The target is an acyl carrier protein from Halomonadaceae, a small, acidic protein of the kind that carries growing acyl chains between enzymes.

Target sequence: MNEIKSILINMFEMEEDSISENKTLEELGLDSISIVELQSGLEATLGLPSESLSLMSEMTLEDIENSIERLKNDK

Starting antibody Fv: VH: QVQLVQSGAEVKKPGASVKVSCKASGYTFTDYQMHWVRQAPGQGLEWMGYINPDSGLTKYAQNFQDRVTMTRDTSISTAYMELSRLRSDDTAVYYCARDKERQPTLVMDYWGQGTTVTVSS VL: DIVMSQSPSSLSASVGDRVTITCKSSQSLYRKRYNINLLAWYQQKPGKSPKLLIYWGNTLESGVPDRFSGSGSGTDFTLTISSLQPEDFATYYCQQPVNNVTFGQGTKLEIK

Structure prediction before any mutation:
Amino acid sequence: MNEIKSILINMFEMEEDSISENKTLEELGLDSISIVELQSGLEATLGLPSESLSLMSEMTLEDIENSIERLKNDK
Amino acid sequence: QVQLVQSGAEVKKPGASVKVSCKASGYTFTDYQMHWVRQAPGQGLEWMGYINPDSGLTKYAQNFQDRVTMTRDTSISTAYMELSRLRSDDTAVYYCARDKERQPTLVMDYWGQGTTVTVSS
Amino acid sequence: DIVMSQSPSSLSASVGDRVTITCKSSQSLYRKRYNINLLAWYQQKPGKSPKLLIYWGNTLESGVPDRFSGSGSGTDFTLTISSLQPEDFATYYCQQPVNNVTFGQGTKLEIK
């Protein structure tokens, strides 16, 4: 969770107070191209295989965290 | 080698439902989002939404939100689109189409052959 | 929703002509951070499924002939066919991929 928020702040210069775990990526102001960049950044930072996440605009930060945990546990 | 093969033509009465299938081959089905797009006779393309086949999460176009359901069966690499409470203006060719990248770019590079749905009284 | 408008609705041209098709969006599709425009172009031949030609404003899809090009920025976009071939008879659609998908109404290209 904190890693996802850190990337949103640093990569997209988001205000920390604007980041809510209940908001979707679209509600946070991301679009199709910025979601591609977010996914690449998460994969690199967390040591996940390239293109292994499948982020979509309707995901919340909680949905993303669950996807990350699933990938780490499934190996 | 990527191939999307859709179910056959359907004839329905107003008020019924239709469920169209789209079987994927030549790639890992759960890695790419699947879109549904329809085209009424002599008309343009109308996007209906997409599904993430891994999670089952969907995003629907606003004007289909209350009538469309998109599902999948990962064991047979098949996506489904069901449209309920059919009207005569739902007569169209319905396409499945794969998102171009593993990330959802909302650009579609491989399309099924289309399924004709005719709604007549 | 972002409204996409194409012009003309139809046109006729001869083999070898330079053809342009215009698309306008109700909002800017330019993304300064990435220096791209979120716009795609599709070709649909009669009785066939659509085929992707161009994405992100001006990136040519693999296997598409280089006589096709995309230009424009912000709200005004152009598909150009530099030397029209007989197989280019089709309907052409622009499409925005911002957070959902909307298509232009299409432009039918007939070859004389």

Numbering is sequential along each chain. Antibody residues are always marked heavy or light, and all others are the target's.

The site has two main parts. The light chain covers Asp31 and the helical stretch from Ser32 to Glu37. The heavy chain meets the loop from Glu51 to Met59, gathering around Met56 and reaching Arg70 on the following helix. Every structure here is computed, and every verdict on binding comes from assessing those modelled interfaces, with nothing measured.

## Variant 1

Q: What comes of the swaps heavy Asp31Ser in CDR-H1 and heavy Leu57Ile in CDR-H2?

A: A predicted gain, making this variant the incumbent, or best design so far. Heavy Ile57 keeps leucine's contacts with Met56 and Met59 and adds Asp63. Heavy position 31 only grazes Ser54 either way, though shedding a negative charge may suit an acidic target. Either swap could be responsible.

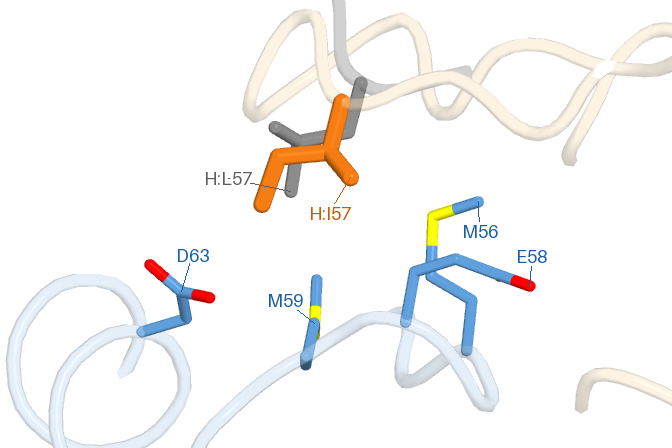
Heavy Leu57Ile near target Met56, Met59 and Asp63, with the old side chain gray, the new one orange and target residues blue. Only one of the repeated predictions is pictured each time, with dashes for its possible hydrogen bonds; only those that persist from model to model count as bonds in the text.

## Variant 2

Q: How do heavy Tyr50Lys and heavy Ser55Gly, both in CDR-H2, fare?

A: The variant is more likely to bind, by the model, and both swaps stay. Heavy Lys50 lies against Met56 as tyrosine does, but turns a hydrogen bond with Glu58 into a salt bridge, a plausible source of the gain. Heavy position 55 is peripheral with either residue, and its share is not isolated.

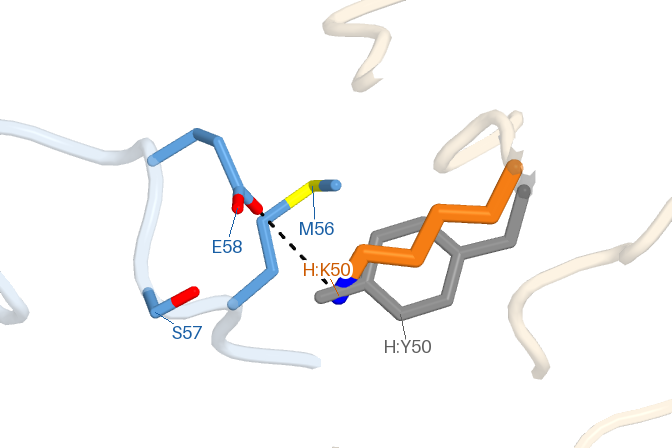
Heavy Tyr50Lys beside target Met56 and Glu58.

## Variant 3

Q: What does heavy Glu101Gly do in CDR-H3?

A: It is predicted to be helpful and joins the incumbent. The glutamate sits close to Glu51, acid against acid, whereas glycine merely brushes Val36 and Gln39. Relief of repulsion is the likely explanation, and heavy Arg102 also gains a hydrogen bond to the Leu53 backbone.

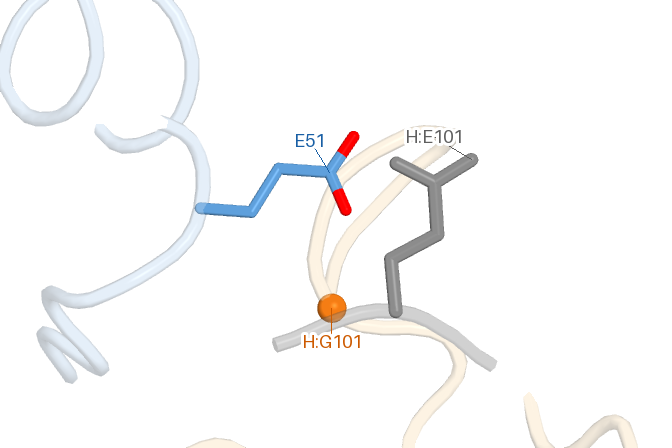
Heavy Glu101Gly beside target Glu51.

## Variant 4

Q: Suppose heavy Gln33Pro in CDR-H1 comes with light Tyr34Arg in CDR-L1?

A: A large predicted loss follows, so the incumbent stands. Proline still touches Met56 but cannot donate glutamine's hydrogen bond to the Leu55 backbone. Light Arg34 stays against Ile33 and Glu37, yet lacks tyrosine's Ser34 contact and its hydrogen bond to Glu37. Both swaps may contribute.

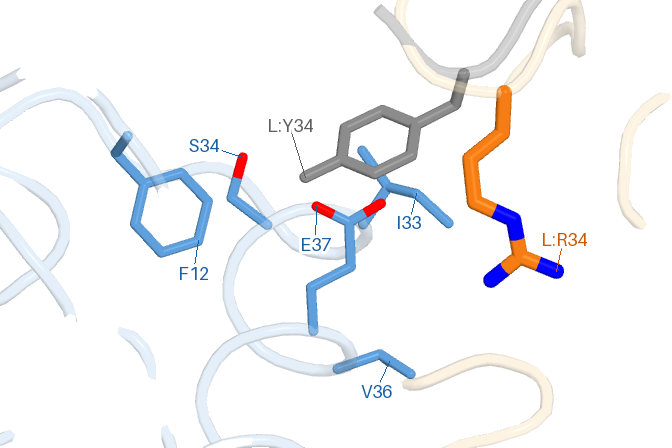
Light Tyr34Arg near target Ile33, Ser34 and Glu37.

## Variant 5

Q: What about heavy Ser31Gln with light Leu38Ile in CDR-L1?

A: This is a far poorer predicted binder and is dropped. In the incumbent, the backbone of heavy Ser31 now hydrogen-bonds to Ser54, while glutamine only skims that loop. Light position 38 touches Ile33 either way. The lost bond may matter, but the contacts hardly explain so large a fall.

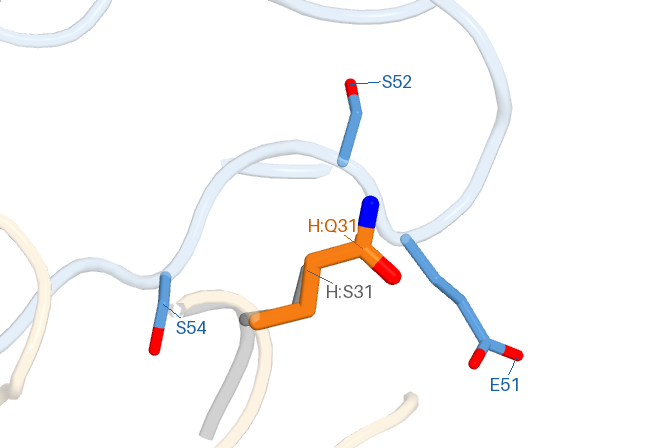
Heavy Ser31Gln near target Glu51, Ser52 and Ser54.

## Variant 6

Q: How does CDR-H2 take heavy Asn52Asp and heavy Gly55Lys?

A: By the model, binding becomes much less likely, and neither swap stays. Heavy Asn52 donates a hydrogen bond to the Ser54 backbone, which aspartate cannot do. Heavy Lys55 bonds there instead and reaches Met59, but heavy Ser31 and heavy Gln33 lose their own hydrogen bonds, suggesting a disturbed fit along the loop.

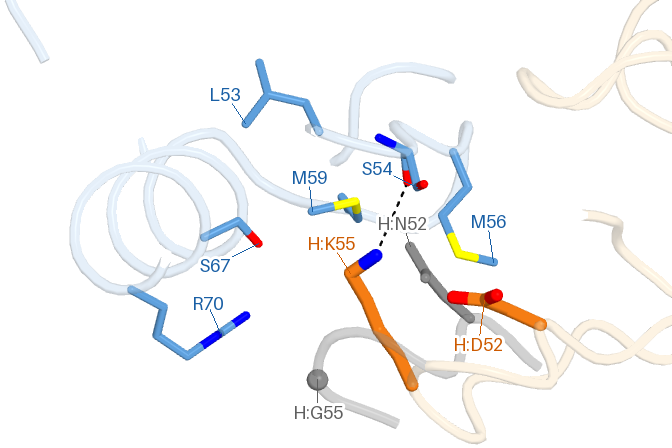
Heavy Asn52Asp and heavy Gly55Lys around target Ser54, Met56 and Met59.

## Variant 7

Q: What follows from heavy Met108Leu in CDR-H3 and light Pro97Phe in CDR-L3?

A: A better predicted binder, which becomes the incumbent. Direct contacts do not explain it: heavy position 108 has no lasting contact, and light position 97 keeps its backbone hydrogen bond to Ser32. The effect may be indirect. Heavy Thr105 gains Val36, light Asn99 now bonds to Ser57 through its backbone, and heavy Lys59 loses salt bridges to Glu26 and Glu58.

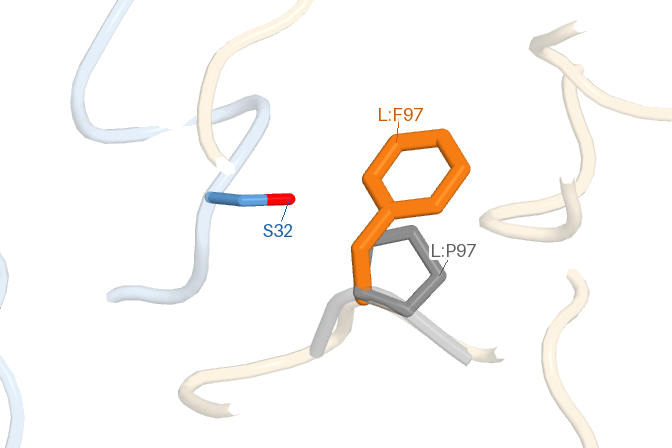
Light Pro97Phe beside target Ser32.

## Variant 8

Q: What if heavy Asp54Arg reverses a charge in CDR-H2?

A: The swap is predicted to be very harmful and is discarded. Aspartate forms a salt bridge with Arg70 and a hydrogen bond with Ser67. Arginine forfeits both and probably repels Arg70. Even an acidic target has spots that favor an acidic partner.

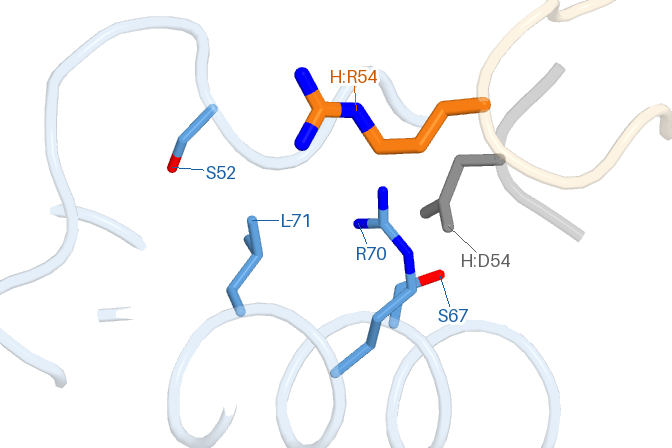
Heavy Asp54Arg near target Ser67 and Arg70.

## Variant 9

Q: Where does heavy Arg102Ala, in CDR-H3, lead?

A: It is predicted to be harmless, with no real change, and the incumbent remains. Alanine gives up arginine's hydrogen bond to the Glu51 backbone but still touches that residue and adds Val36. The long, charged side chain appears dispensable.

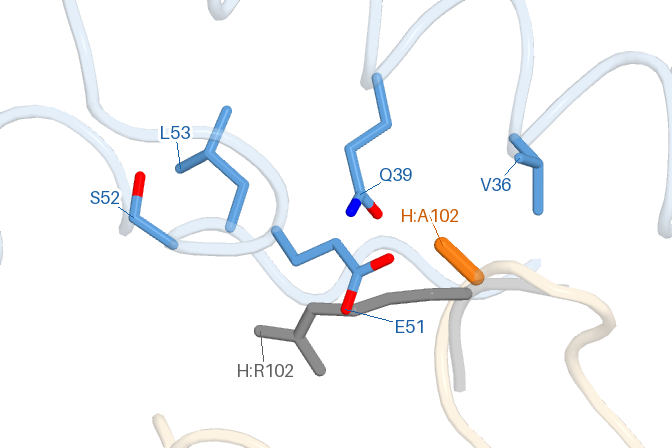
Heavy Arg102Ala near target Val36 and Glu51.

## Variant 10

Q: What happens when light Tyr34Phe removes a hydroxyl?

A: The result is a predicted loss, so tyrosine stays. The ring still rests on Ile33 and Glu37, but the hydrogen bond to Glu37 and the contact with Ser34 disappear. Because this swap comes alone, it suggests that the hydroxyl itself matters.

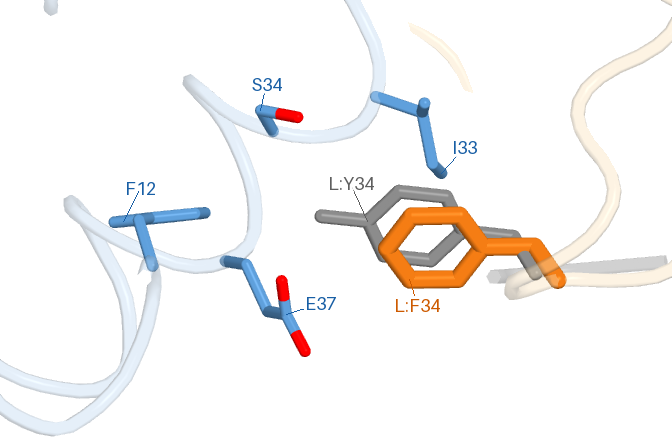
Light Tyr34Phe beside target Ile33, Ser34 and Glu37.

## Variant 11

Q: How do heavy Ile57Trp and light Phe97Ser compare with the incumbent?

A: They make a much poorer predicted binder and are set aside. Tryptophan keeps isoleucine's contacts with Met56 and Asp63, and serine keeps the backbone bond to Ser32, so the cause is unclear. Neighbors may be displaced, since hydrogen bonds vanish between heavy Asp54 and Ser67 and between light Asn99 and the Leu30 backbone.

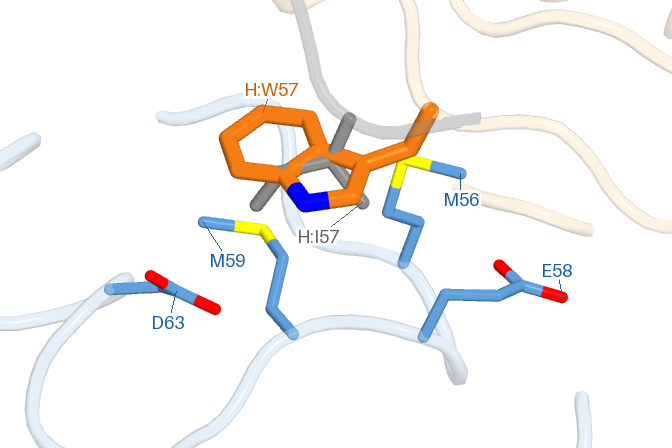
Heavy Ile57Trp near target Met56 and Asp63.

## Variant 12

Q: And heavy Lys50Tyr together with light Leu38Ile?

A: The variant is less likely to bind, by the model, and is not kept. Tyrosine retains Met56 but loses lysine's salt bridge to Glu58. Light Ile38 only brushes Asp31 and Ile33, where leucine sits snugly, perhaps because it branches closer to the backbone. Either change could account for the result.

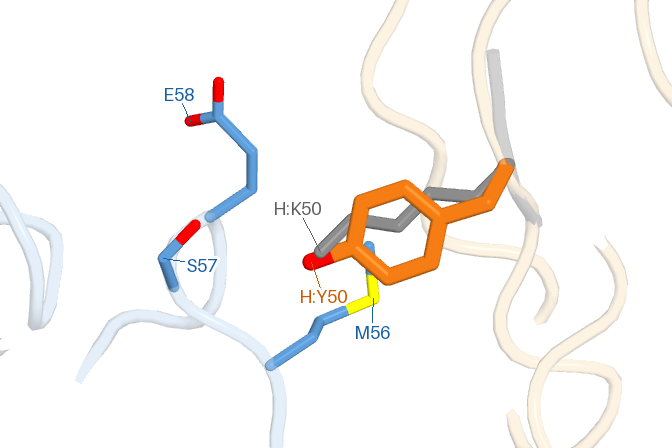
Heavy Lys50Tyr beside target Met56 and Glu58.

## Variant 13

Q: What does an aromatic ring do in heavy Asp54Trp?

A: It brings a large predicted loss, and aspartate stays. Tryptophan leans on Arg70 and Leu71 but makes neither the Arg70 salt bridge nor the Ser67 hydrogen bond. Taken with the arginine swap, this suggests that those polar contacts matter beyond simply avoiding repulsion.

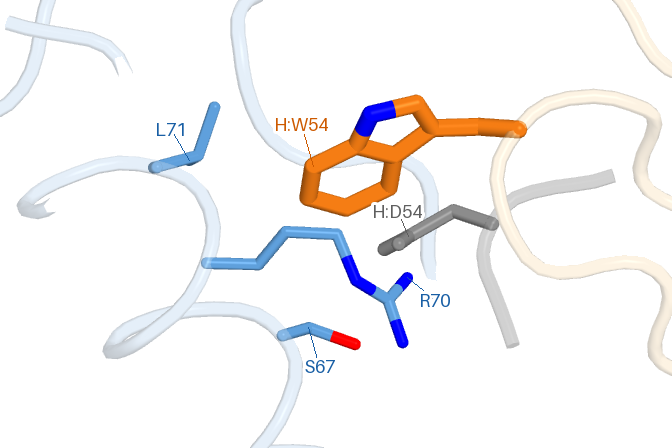
Heavy Asp54Trp near target Ser67, Arg70 and Leu71.

## Variant 14

Q: How does heavy Asn52His fare?

A: It is about as likely to bind, by the model, so the incumbent holds. Histidine preserves asparagine's Met56 contact and its bond to the Ser54 backbone, and also bonds to that serine's side chain. It seems to fill the same role, with no net return from the extra contact.

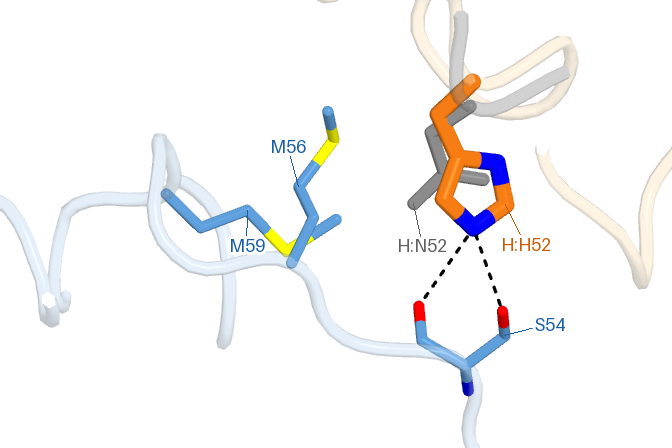
Heavy Asn52His beside target Ser54 and Met56.

## Variant 15

Q: What comes of two arginines, heavy Asn52Arg and light Tyr34Arg?

A: The pair is predicted to be very harmful and is dropped. Heavy Arg52 keeps asparagine's contacts and adds Met59 and Ser67, but brings positive charge near Arg70. Light Arg34 forms a salt bridge with Glu37 while losing Ser34, and light Leu38 slips off Ile33. Repulsion or a looser light chain may outweigh the new bonds.

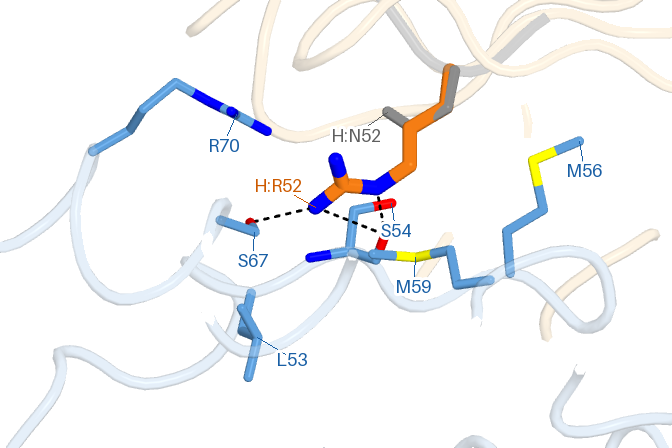
Heavy Asn52Arg near target Ser54, Met56, Ser67 and Arg70.

## Variant 16

Q: What if light Tyr34Arg is paired with heavy Gln33Asn?

A: This is a poorer predicted binder, and the incumbent is unchanged. The shorter heavy Asn33 keeps the Leu55 backbone bond and adds one to Ser54, but leaves Met56. Light Arg34 again pairs with Glu37 and loses Ser34. The polar gains may not repay the lost close fit, though neither swap is isolated.

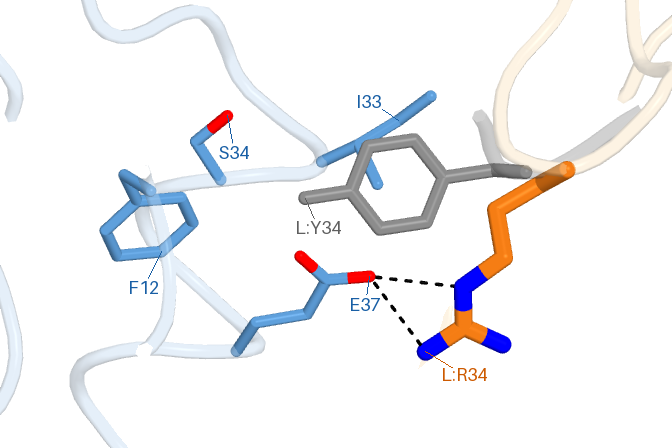
Light Tyr34Arg beside target Ile33, Ser34 and Glu37.

## The final design

The best design is variant 7, a far better predicted binder than the start, with a confidently modelled interface. It carries heavy-chain swaps Asp31Ser, Tyr50Lys, Ser55Gly, Leu57Ile, Glu101Gly and Met108Leu, plus light Pro97Phe.

Final sequence: VH: QVQLVQSGAEVKKPGASVKVSCKASGYTFTSYQMHWVRQAPGQGLEWMGKINPDGGITKYAQNFQDRVTMTRDTSISTAYMELSRLRSDDTAVYYCARDKGRQPTLVLDYWGQGTTVTVSS VL: DIVMSQSPSSLSASVGDRVTITCKSSQSLYRKRYNINLLAWYQQKPGKSPKLLIYWGNTLESGVPDRFSGSGSGTDFTLTISSLQPEDFATYYCQQFVNNVTFGQGTKLEIK

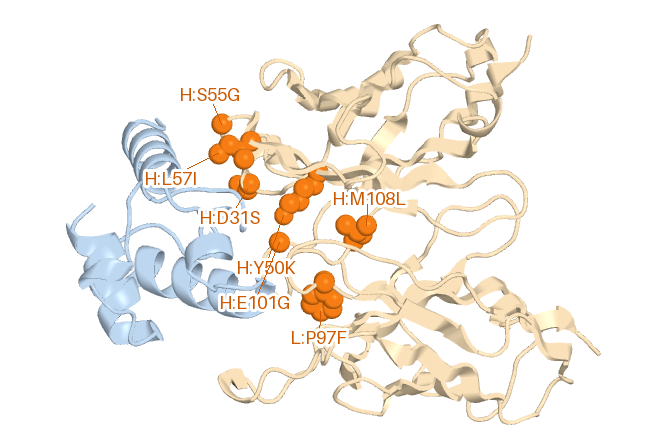
The whole final complex, target pale blue and binder pale orange, with side chains that differ from the start as orange spheres.

## What this target wants

The predictions favor matching charge locally: aspartate at heavy 54 for Arg70 and Ser67, no acid at heavy 101 beside Glu51, and probably lysine at heavy 50 for Glu58. Around Met56, they favor an aliphatic residue at heavy 57 and hydrogen-bond donors for the target's backbone, namely glutamine at heavy 33 and asparagine or histidine at heavy 52. Heavy 102 can be small.

On the light chain, the favored design has light Tyr34 bonding to Glu37 and joining light Ile36 and light Leu38 around Ile33. Light Arg31 and light Arg33 pair with Asp31 and Glu37, while the CDR-L3 backbone holds Ser32.

The predictions disfavor arginine or tryptophan at heavy 54 and removal of the light Tyr34 hydroxyl. Arginine at light 34 and isoleucine at light 38 also look best avoided, though they appear only in paired swaps. Extra salt bridges alone are a weak guide, since those of heavy Lys59 return in several variants with no predicted gain.